# Reading a nanobody interface, one mutation at a time

The target is a DUF222 domain-containing protein from Gordonia, possibly a single domain of it: MTPAELLAYAQQLLRGLGDTTSGNASRLAAVVARQALEACVDERCAAVDAQCDGATMRSRLAILKSLDDRDSADRLASLWNQLSASCHQHAYELSPTVGEVRALCEGVAVALEKCPSG

The starting binder is a nanobody (VHH): DVQLVESGGGLVQAGGSLRLSCAASGFTVSDANMYWGRQAPGKGREWVSGIWAIYGFTAYASSVKGRFTISRDNAKNTLYLQMNNLKPEDTALYYCAKPKSEDASLRESDDYNYWGQGTQVTVSS

Predicted complex (target, then binder):
């Protein structure tokens, strides 16, 4: 799936839910939104011709900070960190609210405008 | 004062190997992001490889991936580029670089990076 298709699916999971709702739908939407962002980061790394075997997402974000537009790379890193916090679960932790994840999806949508495949 | 002095270049036949050195002073190599670039005759500078301080990872341009290896020796405060399976297309003046701040991008103008004087690599067919 393209980054835009993944994001559309994350937004679909949140349709009709109130902003203060939390649960499995908001957690799943955060996971899918993070996947969309990660795919965009991969496309951006390829565009700057930086090849890194076994690179973590943190390493790929650092590559973009150094070789791409700094402000754009910092925005991607911030979104990724926030989405990662929303996806990280222990048995007794609360899920993120729908409002929180919806706001992150909007941020990802803006970031995807600069992604080569959209 | 930051200084970068490259050495180890020379004439080598295609398929051969060279190891370039970048002796650094004025800062600690392990604390900095550092890069190798190259400039072939009549062309602009080309990104070759980098090593990042914060995570210790490395990255390479697609034209050199699998043939070149960037590394550093903290005891000697030196950055290296091991170049294997050299091709005539690798002929260039090779530079190491250090960004002037953590926020500087290699893609920005020369004002944001310290560069060495370069070492010539010539690969004959």
């Amino acid at each position: 799936m393209t980054p835009a298709e993944l994001l559309a699916y994350a937004q679909q999971l949140l349709r009709g839910l109130g902003d203060t709702t939390s649960g499995n739908a908001s957690r799943l939407a955060a996971v899918v939104a993070r996947q969309a962002l990660e795919a965009c980061v991969d496309e951006r790394c390829a565009a700057v011709d930086a090849q890194c075997d076994g690179a973590t997402m943190r390493s790929r974000l650092a590559i973009l900070k150094s070789l791409d537009d700094r402000d754009s790379a910092d925005r991607l890193a911030s979104l990724w960190n926030q989405l990662s916090a929303s996806c990280h679960q222990h048995a007794y932790e609360l899920s993120p609210t729908v409002g929180e994840v919806r706001a992150l999806c909007e941020g990802v949508a803006v970031a995807l405008e600069k992604c080569p495949s959209g | 004062d930051v200084q970068l002095v490259e050495s180890g270049g020379g004439l080598v036949q295609a398929g051969g190997s060279l190891r370039l050195s970048c002796a650094a002073s004025g800062f600690t190599v392990s604390d900095a992001n550092m890069y190798w670039g190259r400039q072939a005759p009549g062309k602009g500078r080309e990104w070759v490889s980098g090593i990042w301080a914060i995570y210790g990872f490395t990255a390479y341009a697609s034209s050199v991936k699998g043939r070149f290896t960037i590394s550093r020796d903290n005891a000697k405060n030196t950055l290296y580029l091991q170049m294997n399976n050299l091709k005539p297309e690798d002929t260039a003046l090779y530079y190491c670089a250090k960004p002037k701040s953590e926020d500087a991008s290699l893609r920005e103008s020369d004002d944001y990076n310290y560069w060495g004087q370069g070492t010539q690599v010539t690969v004959s067919s």

The site spans target residues 48 to 70, where a helix carrying R58, S59, A62, I63, K65, S66 and L67 lies between two loops. The nanobody meets this helix mainly with its binding loops CDR2 and CDR3, while its framework reaches the target loop around D49 and Q51. Numbering runs sequentially along each chain and follows no antibody scheme.

All structures and effects here come from computation, with no experimental measurement. Each trial mutates the current lead, the best design so far, and is compared with it.

## Trial 1: E102Y

Problem: What happens when a CDR3 glutamate becomes an aromatic tyrosine?

Solution: E102Y underperforms in silico, so the starting design remains the current lead. E102 only grazes target K65, yet the variant cannot be placed reliably on the target. Losing a negative charge near that lysine may matter, though so faint a contact explains little.

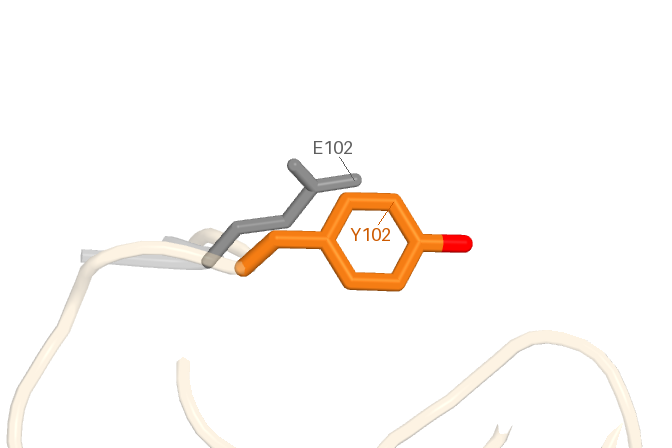
E102Y has no target residue near enough to draw; close-ups show the old side chain in gray, the new one in orange and any target residues in blue. These views use one predicted model apiece and draw its polar contacts as dashes; the text goes by what most predictions agree on, which may be fewer bonds.

## Trial 2: L106S

Problem: How does a small, polar serine compare with leucine in CDR3?

Solution: L106S is expected to reduce affinity and is dropped. L106 rests against target L67 and shares a backbone hydrogen bond with target S66. The serine variant has no dependable binding geometry, perhaps because it offers L67 too little nonpolar surface.

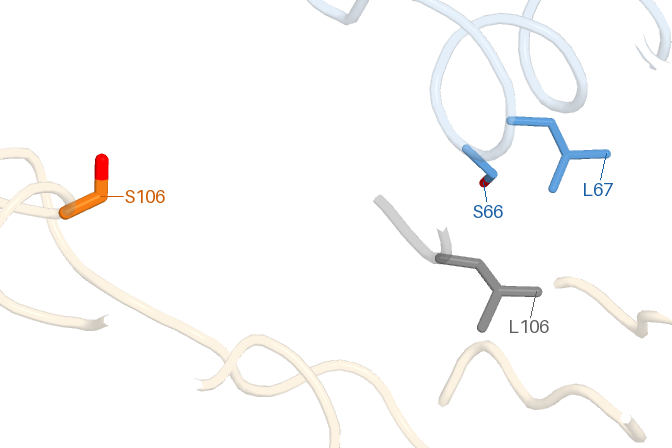
L106S is overlaid on the current lead's pose, beside target S66 and L67.

## Trial 3: F57A

Problem: What does trimming a CDR2 phenylalanine to alanine do?

Solution: F57A outperforms the start in silico by a wide margin and becomes the current lead. F57 lies against target C52, S59, A62 and I63, whereas A57 merely brushes S59 and I63.

Contacts appear elsewhere, however. Binder W47 hydrogen bonds to the backbone of target D49, binder A59 meets target I63, and binder S62 meets target Q51. The bulky ring may have kept these residues from settling onto the target.

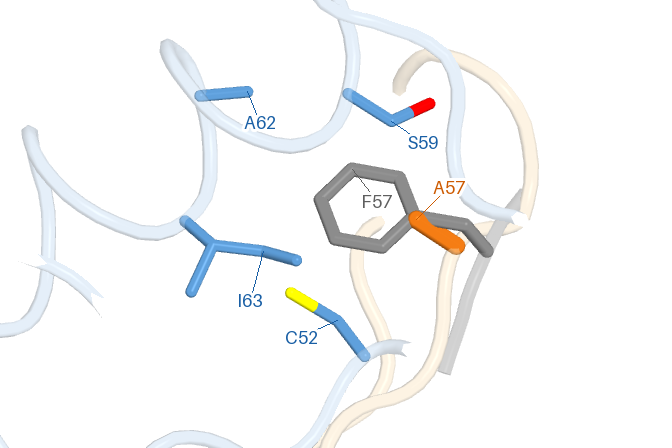
F57A is shown with target C52, S59, A62 and I63.

## Trial 4: Y112P

Problem: What follows from exchanging a CDR3 tyrosine for proline?

Solution: Y112P is expected to help, and it joins F57A in the current lead. Neither residue makes lasting contact with the target, so the effect is probably indirect, perhaps through proline restricting the loop's shape. Binder I54 replaces binder Y55 against target R58, and binder E108 approaches the similarly charged target D69. These shifts do not clearly explain the gain.

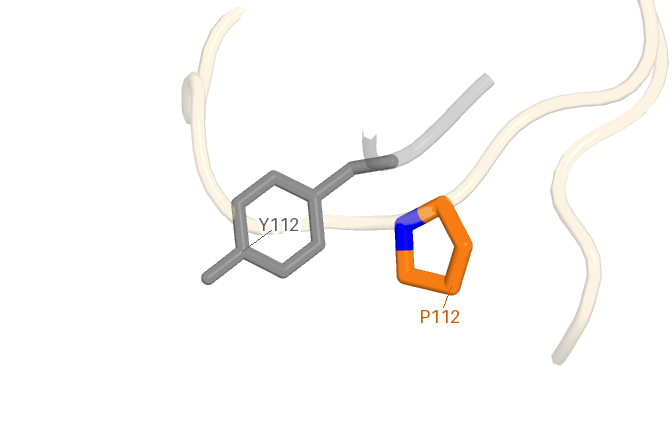
Y112P is shown with no target residue close enough to draw.

## Trial 5: R107M

Problem: How does methionine fare in place of a CDR3 arginine?

Solution: R107M is expected to hurt badly and is set aside. R107 leans on target L67, while the variant finds no convincing placement. Methionine keeps a long, flexible chain, which suggests that arginine's charge or polar tip matters, possibly because the acidic target D49 and D68 are nearby.

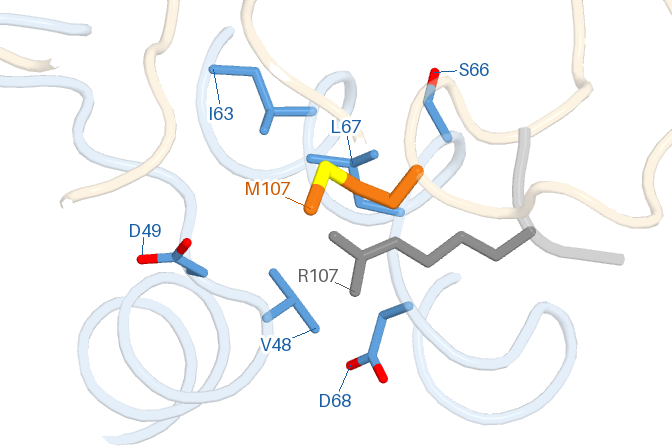
R107M is superimposed on the current lead's pose, among target V48, D49, I63, S66, L67 and D68.

## Trial 6: S105Y

Problem: What if a CDR3 serine grows into a tyrosine?

Solution: S105Y underperforms severely in silico and is not kept. S105 hydrogen bonds to the backbone of target S66, but with tyrosine the modelled complex becomes uncertain. The large ring probably lacks room so close to the end of the target helix.

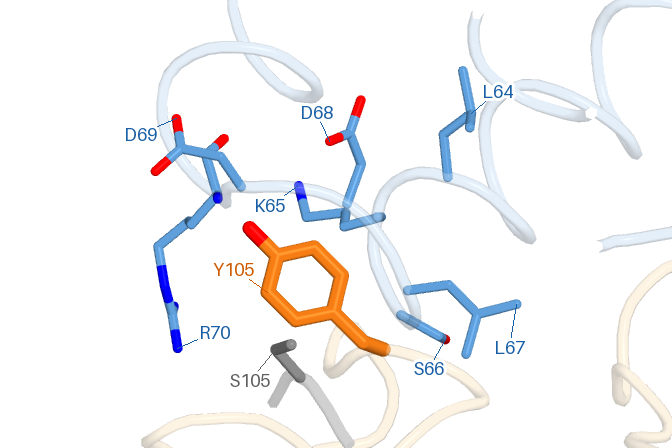
S105Y is laid onto the current lead's pose, with target residues L64 through R70.

## Trial 7: L106D

Problem: What does a negative charge do at CDR3 position 106?

Solution: L106D is expected to reduce affinity sharply, so leucine stays. No trustworthy arrangement emerges to replace leucine's contacts with target S66 and L67. As with serine, a polar group seems a poor partner for L67, and burying a charge would add a further cost.

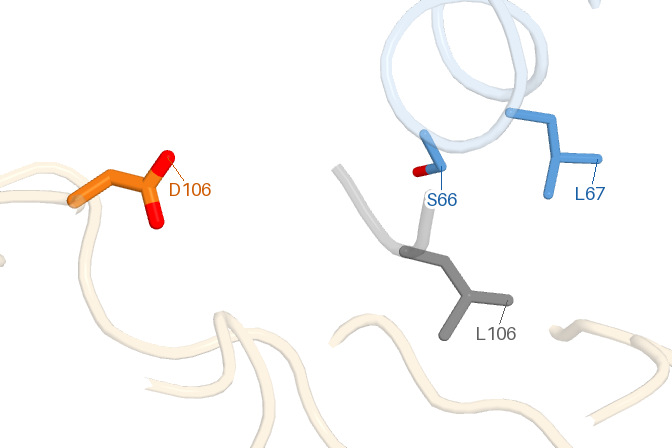
L106D is overlaid on the current lead's pose, next to target S66 and L67.

## Trial 8: A59S

Problem: What comes of adding a hydroxyl to a CDR2 alanine?

Solution: A59S is expected to hurt greatly and is discarded. Binder A59 sits against target I63, and the serine variant has no well-defined position on the target. A snug, nonpolar contact may leave the hydroxyl without water or a hydrogen-bond partner.

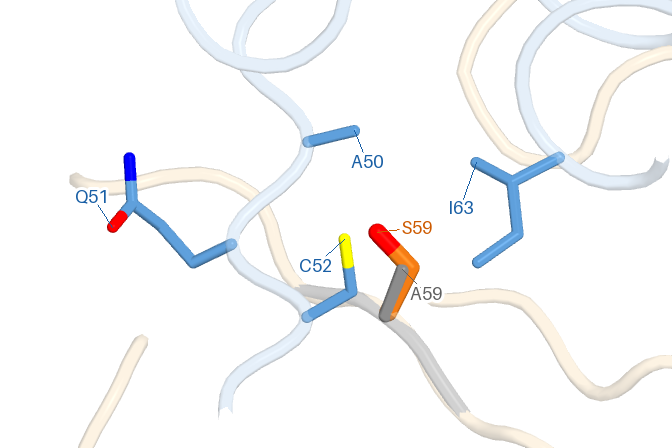
A59S is placed on the current lead's pose, with target A50, Q51, C52 and I63.

## Trial 9: L106P

Problem: How does proline compare with leucine at CDR3 position 106?

Solution: L106P underperforms the current lead by a large margin in silico and is not adopted. The variant's placement is unreliable, so the fate of leucine's contacts with target S66 and L67 is unknown. Proline is nonpolar, but it constrains the backbone and lacks an amide hydrogen, which may be costly in this particular design.

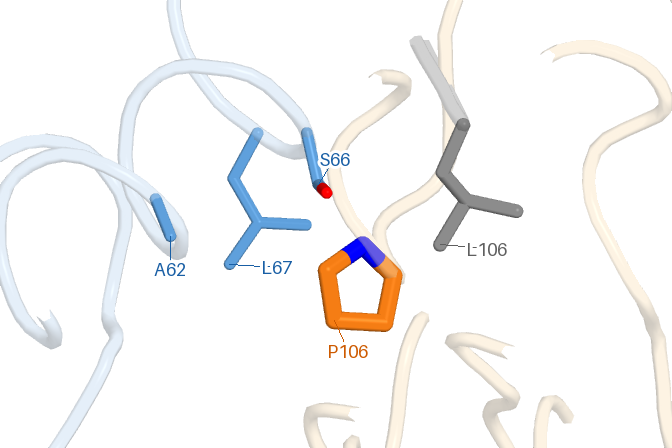
L106P is superimposed on the current lead's pose, near target A62, S66 and L67.

## Trial 10: S105P

Problem: What does proline do one position earlier in CDR3?

Solution: S105P performs about the same in silico, leaving the current lead in place. Serine's hydrogen bond to the backbone of target S66 gives way to a light touch. Other contacts shuffle: binder W52 trades target A62 for L67, and binder Y55 takes over from I54 at target R58. The hydrogen bond appears dispensable, which points to bulk as tyrosine's difficulty.

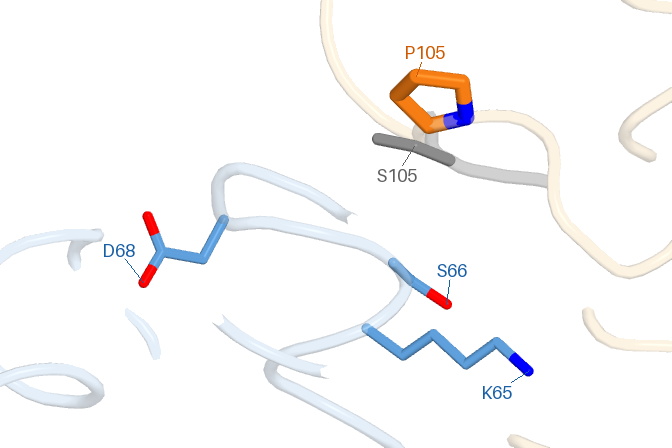
S105P is shown with target K65, S66 and D68.

## Trial 11: Y55E

Problem: What happens when a CDR2 tyrosine becomes glutamate?

Solution: Y55E is expected to enhance affinity and is carried forward with F57A and Y112P. Y55 only skims target T56, R58 and S59. E55 hydrogen bonds to T56 and S59 and also nestles against T56. A carboxylate is a good acceptor for these hydroxyl-bearing residues, which plausibly accounts for the gain.

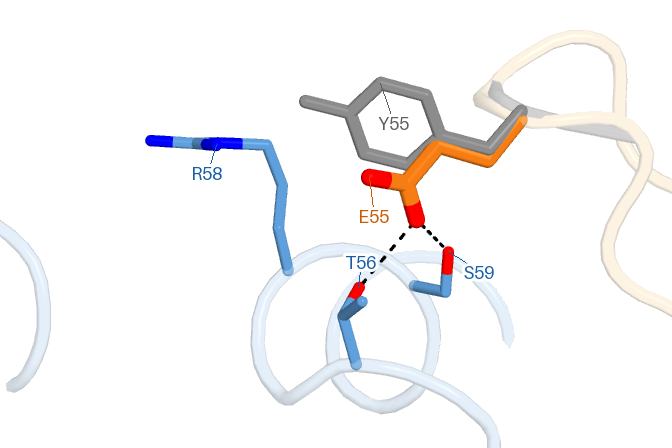
Y55E is shown with target T56, R58 and S59.

## Trial 12: T58N

Problem: How does asparagine fare in place of a CDR2 threonine?

Solution: T58N underperforms in silico, and threonine is retained. Binder T58 lightly touches target Q51, C52 and I63, while N58 reaches only the first two. Such marginal contacts do not settle the cause, though threonine's branched side chain may better support the local backbone.

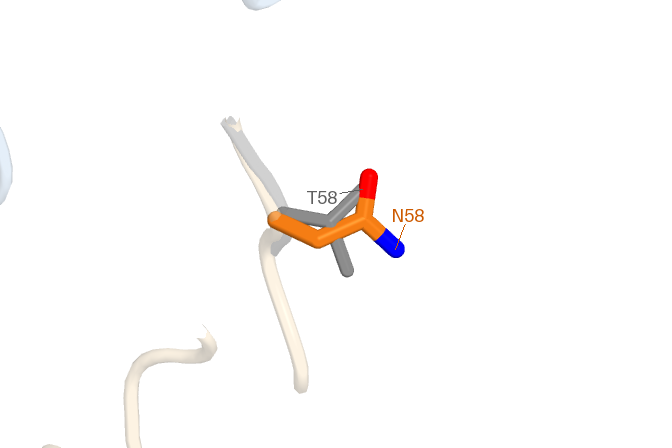
T58N appears with no target residue near enough to draw.

## Trial 13: L106P

Problem: What does proline at position 106 do now that the current lead carries Y55E?

Solution: L106P is expected to make little difference this time, and it is not taken up. P106 keeps the packing against target L67 but loses the backbone hydrogen bond to target S66. Binder W52 gains contact with L67, while binder R107 loses a hydrogen bond to the L67 backbone and meets target V48.

Only Y55E separates this variant from that of trial 9. A firmer CDR2 anchor may let the interface absorb a change in CDR3.

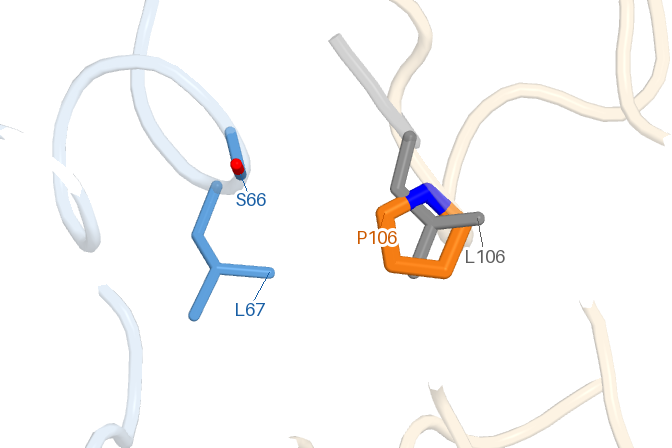
L106P is shown with target S66 and L67.

## Trial 14: D103H

Problem: What if a CDR3 aspartate becomes histidine?

Solution: D103H roughly ties with the current lead in silico, so aspartate remains. D103 forms a salt bridge with target K65. H103 instead rests against that lysine and uses its backbone to hydrogen bond to target R70, while binder R107 loses its bond to the backbone of target L67. The gains and losses may simply cancel.

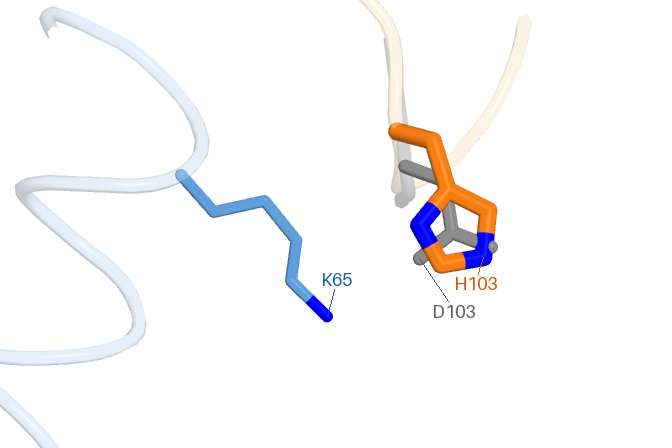
D103H is shown with target K65.

## Trial 15: A59D

Problem: How does aspartate compare with alanine at CDR2 position 59?

Solution: A59D is expected to reduce affinity steeply and is rejected. Alanine's methyl group fits against target I63, whereas the aspartate variant yields no credible complex. Together with A59S, this suggests that the spot tolerates added size or polarity poorly.

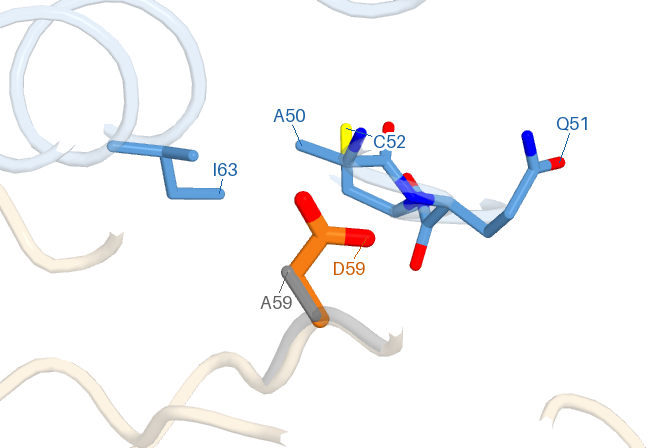
A59D is overlaid on the current lead's pose, with target A50, Q51, C52 and I63.

## The resulting design

The best design of the series carries Y55E, F57A and Y112P. It far outperforms the start in silico, and its interface is predicted with confidence.

Its sequence is: DVQLVESGGGLVQAGGSLRLSCAASGFTVSDANMYWGRQAPGKGREWVSGIWAIEGATAYASSVKGRFTISRDNAKNTLYLQMNNLKPEDTALYYCAKPKSEDASLRESDDPNYWGQGTQVTVSS

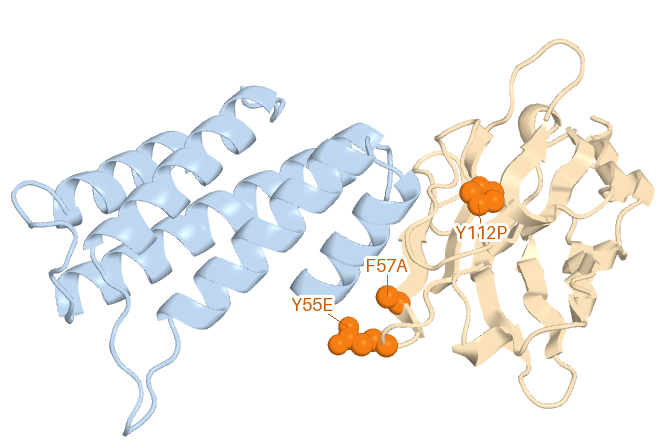
The whole complex shows the target in pale blue and the binder in pale orange, with the side chains from Y55E, F57A and Y112P as orange spheres.

## What this target wants from a binder

The predictions favor nonpolar contacts around target I63 and L67, supplied by binder W47, W52, A59 and L106. They also favor hydrogen bonds to target S66, made by binder Y35, W52, S105 and the backbone of L106. Framework residues Y60, S62 and K65 hold the target loop at Q51, D49 and D53, respectively.

In CDR2, the preferred side chains are alanine at 57 and 59, threonine at 58, and glutamate at 55 to accept hydrogen bonds from target T56 and S59. In CDR3, the models favor a compact residue at 105, leucine at 106, arginine at 107 and proline at 112. Acidic residues complement the target's positive charges: binder E108 and D111 pair with target R70, and binder D103 with target K65, although histidine serves about as well at 103.

The predictions argue against aromatic rings at binder positions 57, 102 and 105, polar side chains at 59 and 106, and methionine at 107. Proline at 106 is tolerated only in the design carrying Y55E, so it needs to be judged alongside the rest of the sequence.